The target was a spore coat protein U domain-containing protein from Deinococcus, possibly just one domain of it: MRRYSVLFPLLLLPAQAAGTPQTVQVGAQVNRACVIATANQNPKINMGDYDATVSYGTNFVGEVTIDVYCNRGSSAPTRKINGSAVALNYGTALTTTLTRSAGGTLDSRVWMVHLSTSVMNDNASPFNGAQVYPTKVRAGWPSTPQFNAPSGQYAGSVVFSVEF

The starting design was an 83-residue minibinder: MTITREDGKTVIRLPITIGLDQTPEERRIAARNKRMQARLRRTRAALVAAGLSPAEVKRQVQALEEKLDLENYAEDKAIAAAQ

This is the structural model for those sequences.
């Protein structure tokens, strides 16, 4: 910030030298960062009932959307499900085993869908102006019937990760 | 959620729970997906019948899928904002 001193001619006193302004250099670096909003920190995919006579090969029975916010203009971060960046359709999906507390397993298929990026445009959002990488995480059933799964309630998990 | 430094990168890890019991909203989303998949199958069949190359069929079906996925994302954002 530069300041200039101006002497007004209405003062009939000897001209006084204006003080020489000193410039102070101010700098900062903006580091690349990505975040996932706090409201998205406990995501869940519910797949509905499994029926071994009809459910097999069902593509996409449940999903959750996770919004990744990065600095404006950032390139896409690497996104992974259980360490895989290439599980991007049903055919390349990962098998994720669900378990019943009394014993038994039920396999599911899990993959990502990358939606088009945009700049967040909502003045009420703390992420206004951020680059958004919306990511759907989808689940479906394997192509073969699973009659080996005992009746009951099943649960499991996957890990979604963002690297930048 | 965890955040670590690994090999010079920041890594965010977010667990996603998978279960079976669907809420009414999750049933709505599942039914929407069923309709979407049926539309994509019909579109693919129509493009094949029209004689388009396999590559052009793939491009057009993927473009429609992307459009529908974005419309569904926007719809879900609007529903959440109204609550």
């Amino acid at each position: 910030m530069r300041r200039y001193s101006v002497l007004f001619p209405l003062l009939l006193l000897p001209a006084q030298a204006a003080g020489t302004p000193q410039t102070v250099q101010v700098g900062a670096q903006v580091n690349r960062a990505c975040v996932i909003a706090t409201a998205n920190q406990n995501p869940k995919i519910n797949m509905g009932d499994y029926d071994a006579t009809v459910s097999y090969g069902t593509n996409f029975v449940g999903e959750v959307t996770i919004d990744v916010y990065c600095n404006r203009g950032s390139s896409a971060p690497t996104r992974k499900i259980n360490g895989s960046a290439v599980a991007l359709n049903y055919g390349t999906a990962l098998t994720t085993t669900l378990t019943r507390s009394a014993g038994g397993t039920l396999d599911s298929r899990v993959w990502m869908v990358h939606l088009s990026t945009s700049v967040m445009n909502d003045n009420a959002s703390p992420f206004n102006g951020a680059q958004v990488y919306p990511t759907k995480v989808r689940a479906g059933w394997p192509s073969t019937p699973q009659f080996n799964a005992p009746s009951g309630q099943y649960a499991g998990s996957v890990v979604f990760s963002v690297e930048f | 959620m965890t955040i670590t430094r690994e090999d010079g990168k920041t890594v965010i890890r977010l667990p996603i729970t998978i279960g079976l019991d669907q809420t009414p909203e999750e049933r709505r989303i599942a039914a929407r997906n069923k309709r979407m998949q049926a539309r994509l199958r019909r579109t693919r069949a129509a493009l094949v019948a029209a004689g388009l190359s396999p590559a052009e069929v793939k491009r057009q079906v993927q473009a429609l899928e992307e459009k529908l996925d974005l419309e569904n994302y926007a719809e879900d954002k609007a529903i959440a904002a109204a609550q």

The binder's second strand lay between target stretches Pro43–Met47 and Gly156–Phe164, hydrogen-bonding to both backbones and tucking side chains into a hydrophobic groove. Its first helix passed target Asn46 and Phe60, and its second covered a more polar patch around target Asp67, Leu115 and Arg138. All structures here were predicted, and the binding outcomes were computed from them, not measured.

## Mutant 1: strand and first helix

Leu14→Phe + Gln37→Arg weakened the modelled interaction. Phe14 kept leucine's groove contacts and reached target Thr38, while Arg37 hydrogen-bonded to the backbone of target Phe60. Neither change explained the loss, and the starting design remained the current lead.

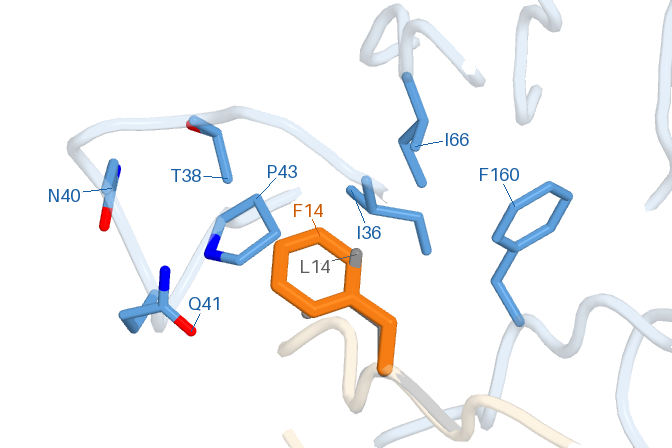
Leu14→Phe near target Ile36, Thr38 and Phe160, with the old side chain gray, the new one orange and target residues blue. Each close-up shows one of several predicted models, with close polar atoms joined by dashes; only those that persist from model to model count as bonds in the text.

## Mutant 2: the loop

Leu20→Trp gave a predicted gain and became the current lead. Just past the strand, leucine had touched target Trp141 and Tyr154. Tryptophan lay against target Gln153 instead, kept the backbone bond to Gly48 and added one to Asn46. Its broad ring may have seated the loop better.

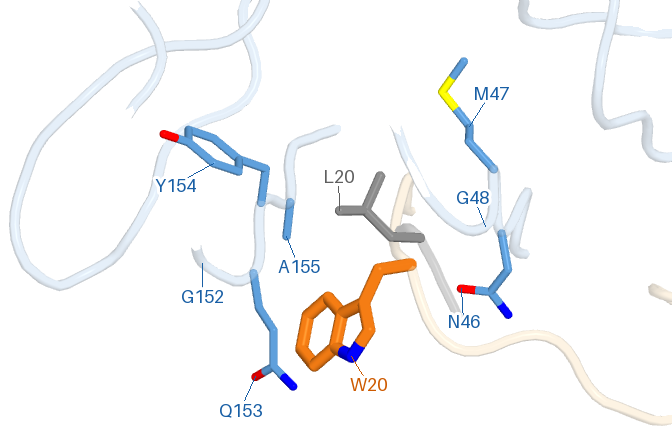
Leu20→Trp beside target Asn46, Gly48, Gln153 and Tyr154.

## Mutant 3: first helix

Asn33→Val was predicted to bind worse. Both residues touched target Phe60, so the cause was unclear, though valine cannot form side-chain hydrogen bonds and is a poor helix former.

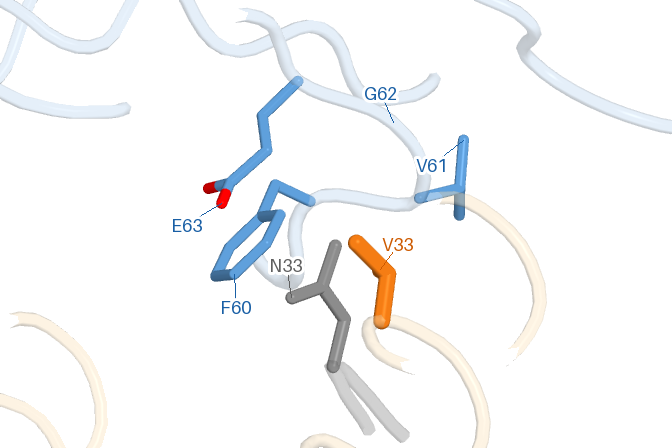
Asn33→Val near target Phe60, Val61 and Glu63.

## Mutant 4: both helices

Glu26→Asp + Leu70→Glu strengthened the modelled interaction, and both mutations were carried forward. Asp26 preserved the hydrogen bond to target Asn46. Glu70 still rested on target Leu115 and Ser116 but added hydrogen bonds to the serine, which leucine's side chain could not make. That was the likelier source of the gain, although neither mutation was tested alone.

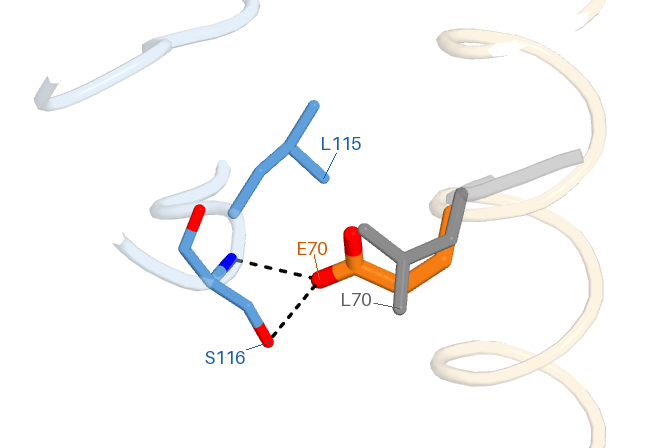
Leu70→Glu beside target Leu115 and Ser116.

## Mutant 5: strand end, loop and tail

Ile18→Leu + Gly19→Ala + Trp20→Leu + Ala81→Pro produced a large predicted loss. Leu18 and Ala19 kept their backbone pairing, and position 81 stayed clear of the target. Leu20 returned to target Trp141 and Tyr154 but lost the Gly48 bond, suggesting a less well seated loop.

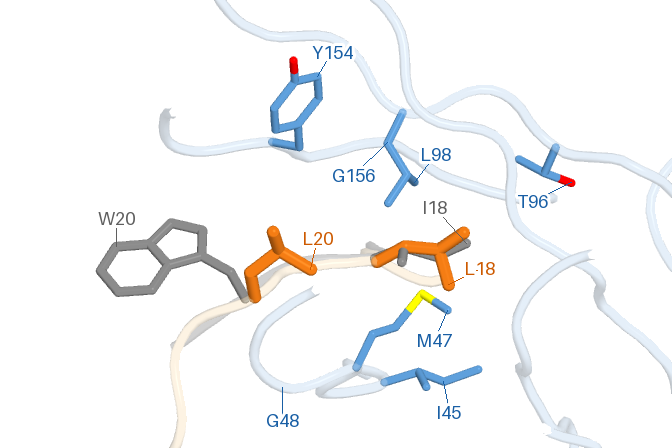
Ile18→Leu + Trp20→Leu among target Ile45, Gly48, Leu98 and Tyr154.

## Mutant 6: around the loop

Gly19→Ile + Trp20→Phe + Asp21→Glu + Gln22→Met was predicted to be very damaging. Ile19 added packing on target Lys44 and Asn46, and Phe20 found hydrophobic neighbors including Leu98 and Trp141. However, binder positions 20–22 lost their hydrogen bonds to target Gly48 and Asn46, which the extra packing apparently could not replace.

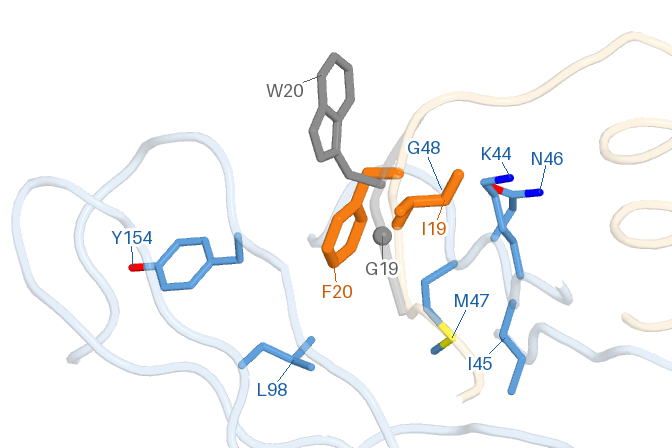
Gly19→Ile + Trp20→Phe near target Lys44, Asn46, Gly48 and Tyr154.

## Mutant 7: strand and first helix

With Val11→Asp + Asp26→Thr, the modelled interaction got weaker. Valine had rested on target Glu163, whereas aspartate made little contact, perhaps because the charges repelled. Thr26 also gave up the hydrogen bond to target Asn46.

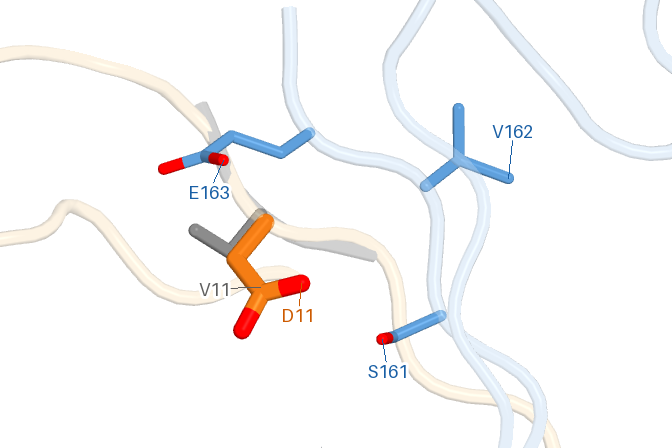
Val11→Asp beside target Ser161, Val162 and Glu163.

## Mutant 8: along the strand

Thr10→Lys + Leu14→Val was predicted to be tolerated, leaving the current lead in place. Lys10 added a hydrogen bond to the backbone of target Arg32, while the smaller Val14 no longer reached target Ile36 or Ile66. Both kept their backbone pairing.

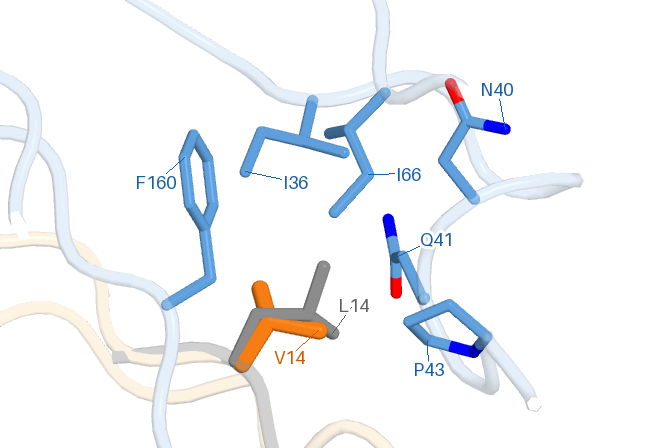
Leu14→Val near target Ile36, Pro43 and Ile66.

## Mutant 9: strand, loop and second helix

Ile12→Thr + Thr17→Gln + Trp20→Thr + Leu at position 70 (Glu70→Leu) was predicted to bind far worse. Thr12 lost packing on target Phe164, while Gln17 behaved like threonine. Thr20 switched its backbone bond from target Gly48 to Tyr154, and Leu70 lost the bonds to target Ser116. Several of these changes may have contributed.

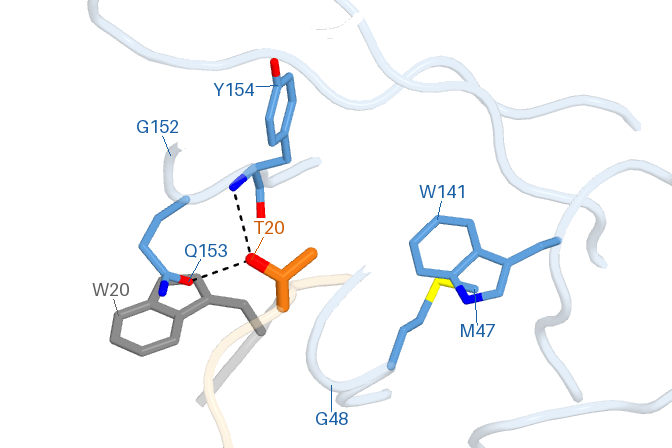
Trp20→Thr among target Gly48, Gln153 and Tyr154.

## Mutant 10: the groove

Ile12→Leu + Leu14→Phe left predicted binding about the same and was not kept. Leu12 added packing on target Val35 and Val162, and Phe14 on Thr38. This part of the groove seemed to accept different hydrophobic shapes.

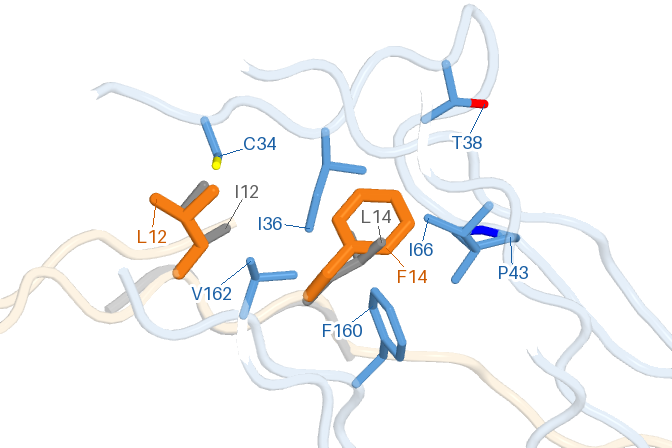
Ile12→Leu + Leu14→Phe near target Ile36, Thr38, Phe160 and Val162.

## Mutant 11: first helix

Arg32→Gln was predicted to be neutral and was not adopted. The arginine had only grazed target Glu63, and glutamine had no lasting contact, so little seemed to depend on this position.

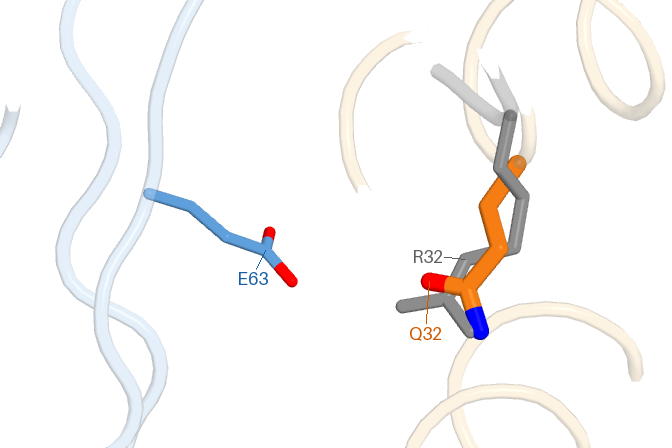
Arg32→Gln near target Glu63.

## Mutant 12: strand and second helix

A predicted loss followed Ile18→Ala + Glu70→Ser. Alanine gave up packing on target Met47 and Leu98, and the short Ser70 lost hold of target Leu115 and Ser116. The binder shifted, with position 18 pairing with target Tyr154 instead of Gly156, as though it had lost an anchor.

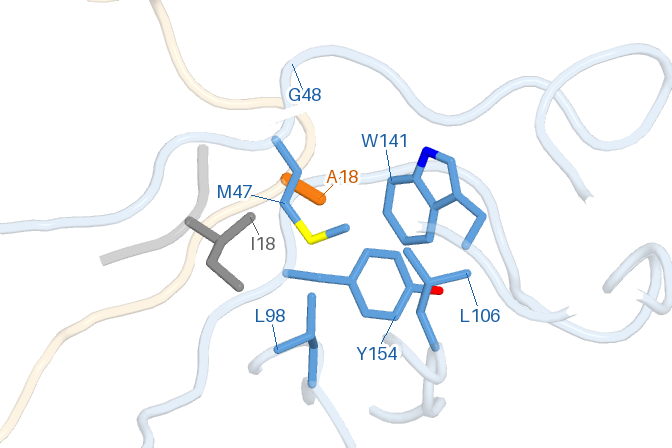
Ile18→Ala near target Met47, Leu98 and Trp141, with the old binder laid onto the new pose.

## Mutant 13: loops and first helix

Asp7→Gly + Trp20→Leu + Gln22→Lys + Asn33→Ser was predicted to be damaging. Position 7 made no steady contact, and Ser33 gained a bond to the backbone of target Phe60. Leu20 reversed an earlier gain, and binder positions 21 and 22 lost their bonds to target Asn46, again implicating the loop.

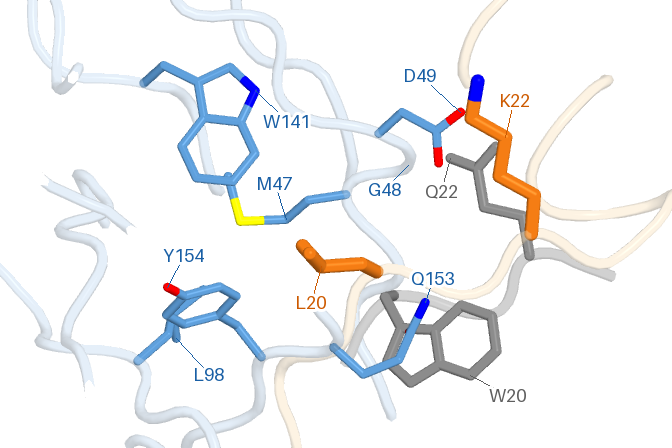
Trp20→Leu + Gln22→Lys near target Gly48, Trp141 and Tyr154.

## Mutant 14: strand and first helix

Leu14→Tyr + Gln37→Asn made no clear difference to the modelled interaction and was set aside. Tyrosine fitted the groove and hydrogen-bonded to the backbone of target Asn40. Asn37 traded a bond to target Asn59 for one to the Phe60 backbone.

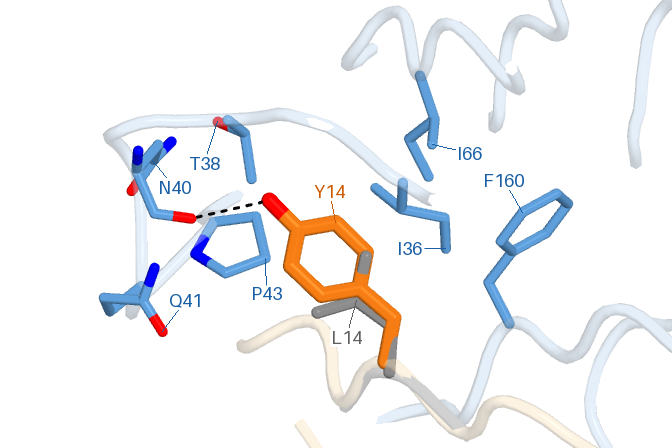
Leu14→Tyr among target Ile36, Asn40 and Phe160.

## Mutant 15: strand and second helix

Ile16→Asp + Ile18→Lys + Glu65→Val + Asn72→Leu made the modelled interaction much weaker. Ile16 had nestled among target Ile45, Val64, Val137 and Phe160, and Ile18 against Met47 and Leu98. Their charged replacements lost that packing and the backbone pairing, and the binder moved. The cost of burying charge was the probable cause, since positions 65 and 72 were marginal before and after.

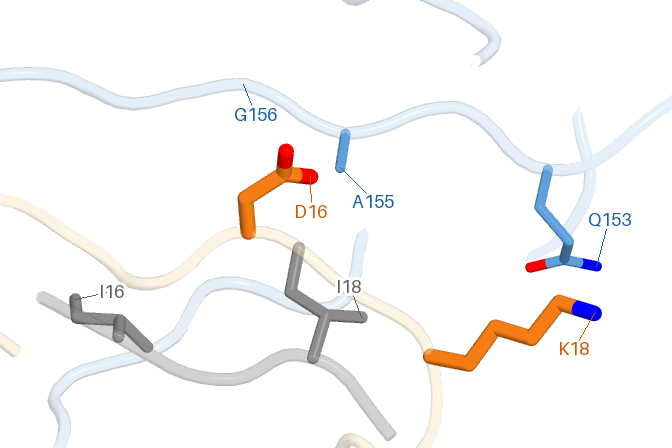
Ile16→Asp + Ile18→Lys with target Gln153, Ala155 and Gly156, the old binder laid onto the new pose.

## Mutant 16: strand and second helix

Arg13→Lys + Asp69→Glu was predicted to be tolerated but did not displace the current lead. Both swaps preserved charge. Lys13 still lay on target Val159, and the longer Glu69 kept the salt bridge to target Arg138 while adding one to Lys136, without evident benefit.

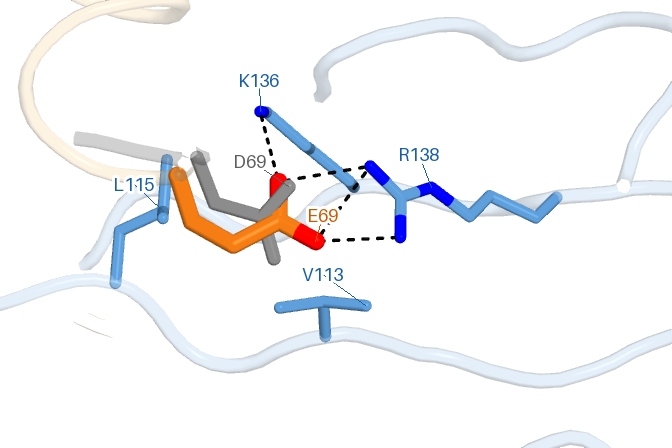
Asp69→Glu beside target Val113, Lys136 and Arg138.

## Mutant 17: strand and first helix

Thr10→Phe + Leu14→Phe + Ala30→Gln + Gln37→Tyr was predicted to be advantageous and became the current lead. Phe10 stayed on target Phe164, and Phe14 packed against target Phe160. Gln30 reached the backbone of target Met47, which alanine had not. Tyr37 left target Asn59 to cover Thr58 and Val61 and hydrogen-bond to Arg138. Earlier Phe14 mutants had brought no gain, so the helix contacts may have mattered more, but no mutation was isolated.

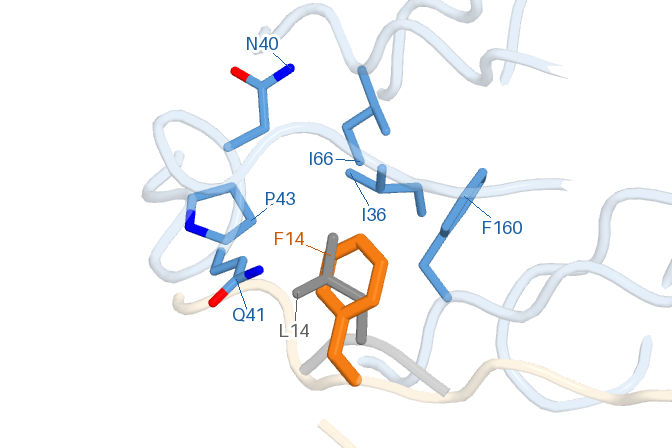
Leu14→Phe among target Ile36, Pro43, Ile66 and Phe160.

## Mutant 18: strand, loop and second helix

Val11→Arg + Arg13→Phe + Trp20→Thr + Tyr73→Asp brought a large predicted loss. Arg11 formed a salt bridge with target Glu163, and Phe13 added packing on Ser161. But Thr20 again abandoned target Gly48, and Asp73 lost tyrosine's packing on target Thr65 and Pro134 and its hydrogen bond to Asp67, a residue it would probably repel.

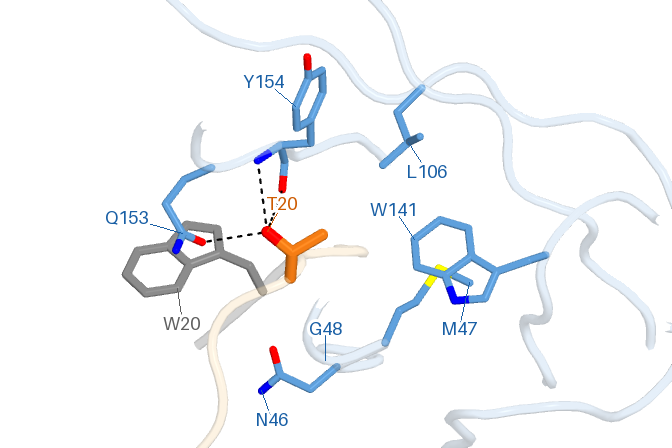
Trp20→Thr near target Gly48, Gln153 and Tyr154.

## What this target wants

Mutant 17 was the best design, predicted to bind far better than the start, with a confidently modelled interface: MTITREDGKFVIRFPITIGWDQTPEDRRIQARNKRMYARLRRTRAALVAAGLSPAEVKRQVQALEEKLDEENYAEDKAIAAAQ

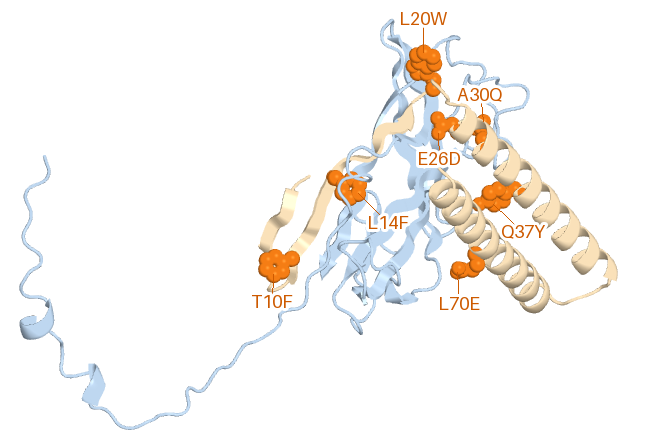
The final complex, with the target pale blue, the binder pale orange and side chains that differ from the start shown as orange spheres.

The predictions favored a binder strand paired along both edges, with hydrophobic residues at 12, 14, 16 and 18 facing the groove. Position 14 accepted sizes from valine to tyrosine, whereas mutants with charges at 16 and 18, or alanine at 18, slipped out of place.

In the binder's loop, the models preferred Trp20, the only mutation to give a predicted gain alone, with Gly19, Asp21 and Gln22 keeping backbone-directed bonds to the target's Ile45–Gly48 stretch. On the helices, they favored polar partners: Asp26 for target Asn46, Gln30 for the Met47 backbone, Tyr37 and an acidic residue at 69 for Arg138, Glu70 for Ser116, and Tyr73 for Asp67. Much of this evidence came from combined mutations, but it argued against charges in the groove, acids facing target Glu163 or Asp67, and trading the loop's hydrogen bonds for extra hydrophobic packing.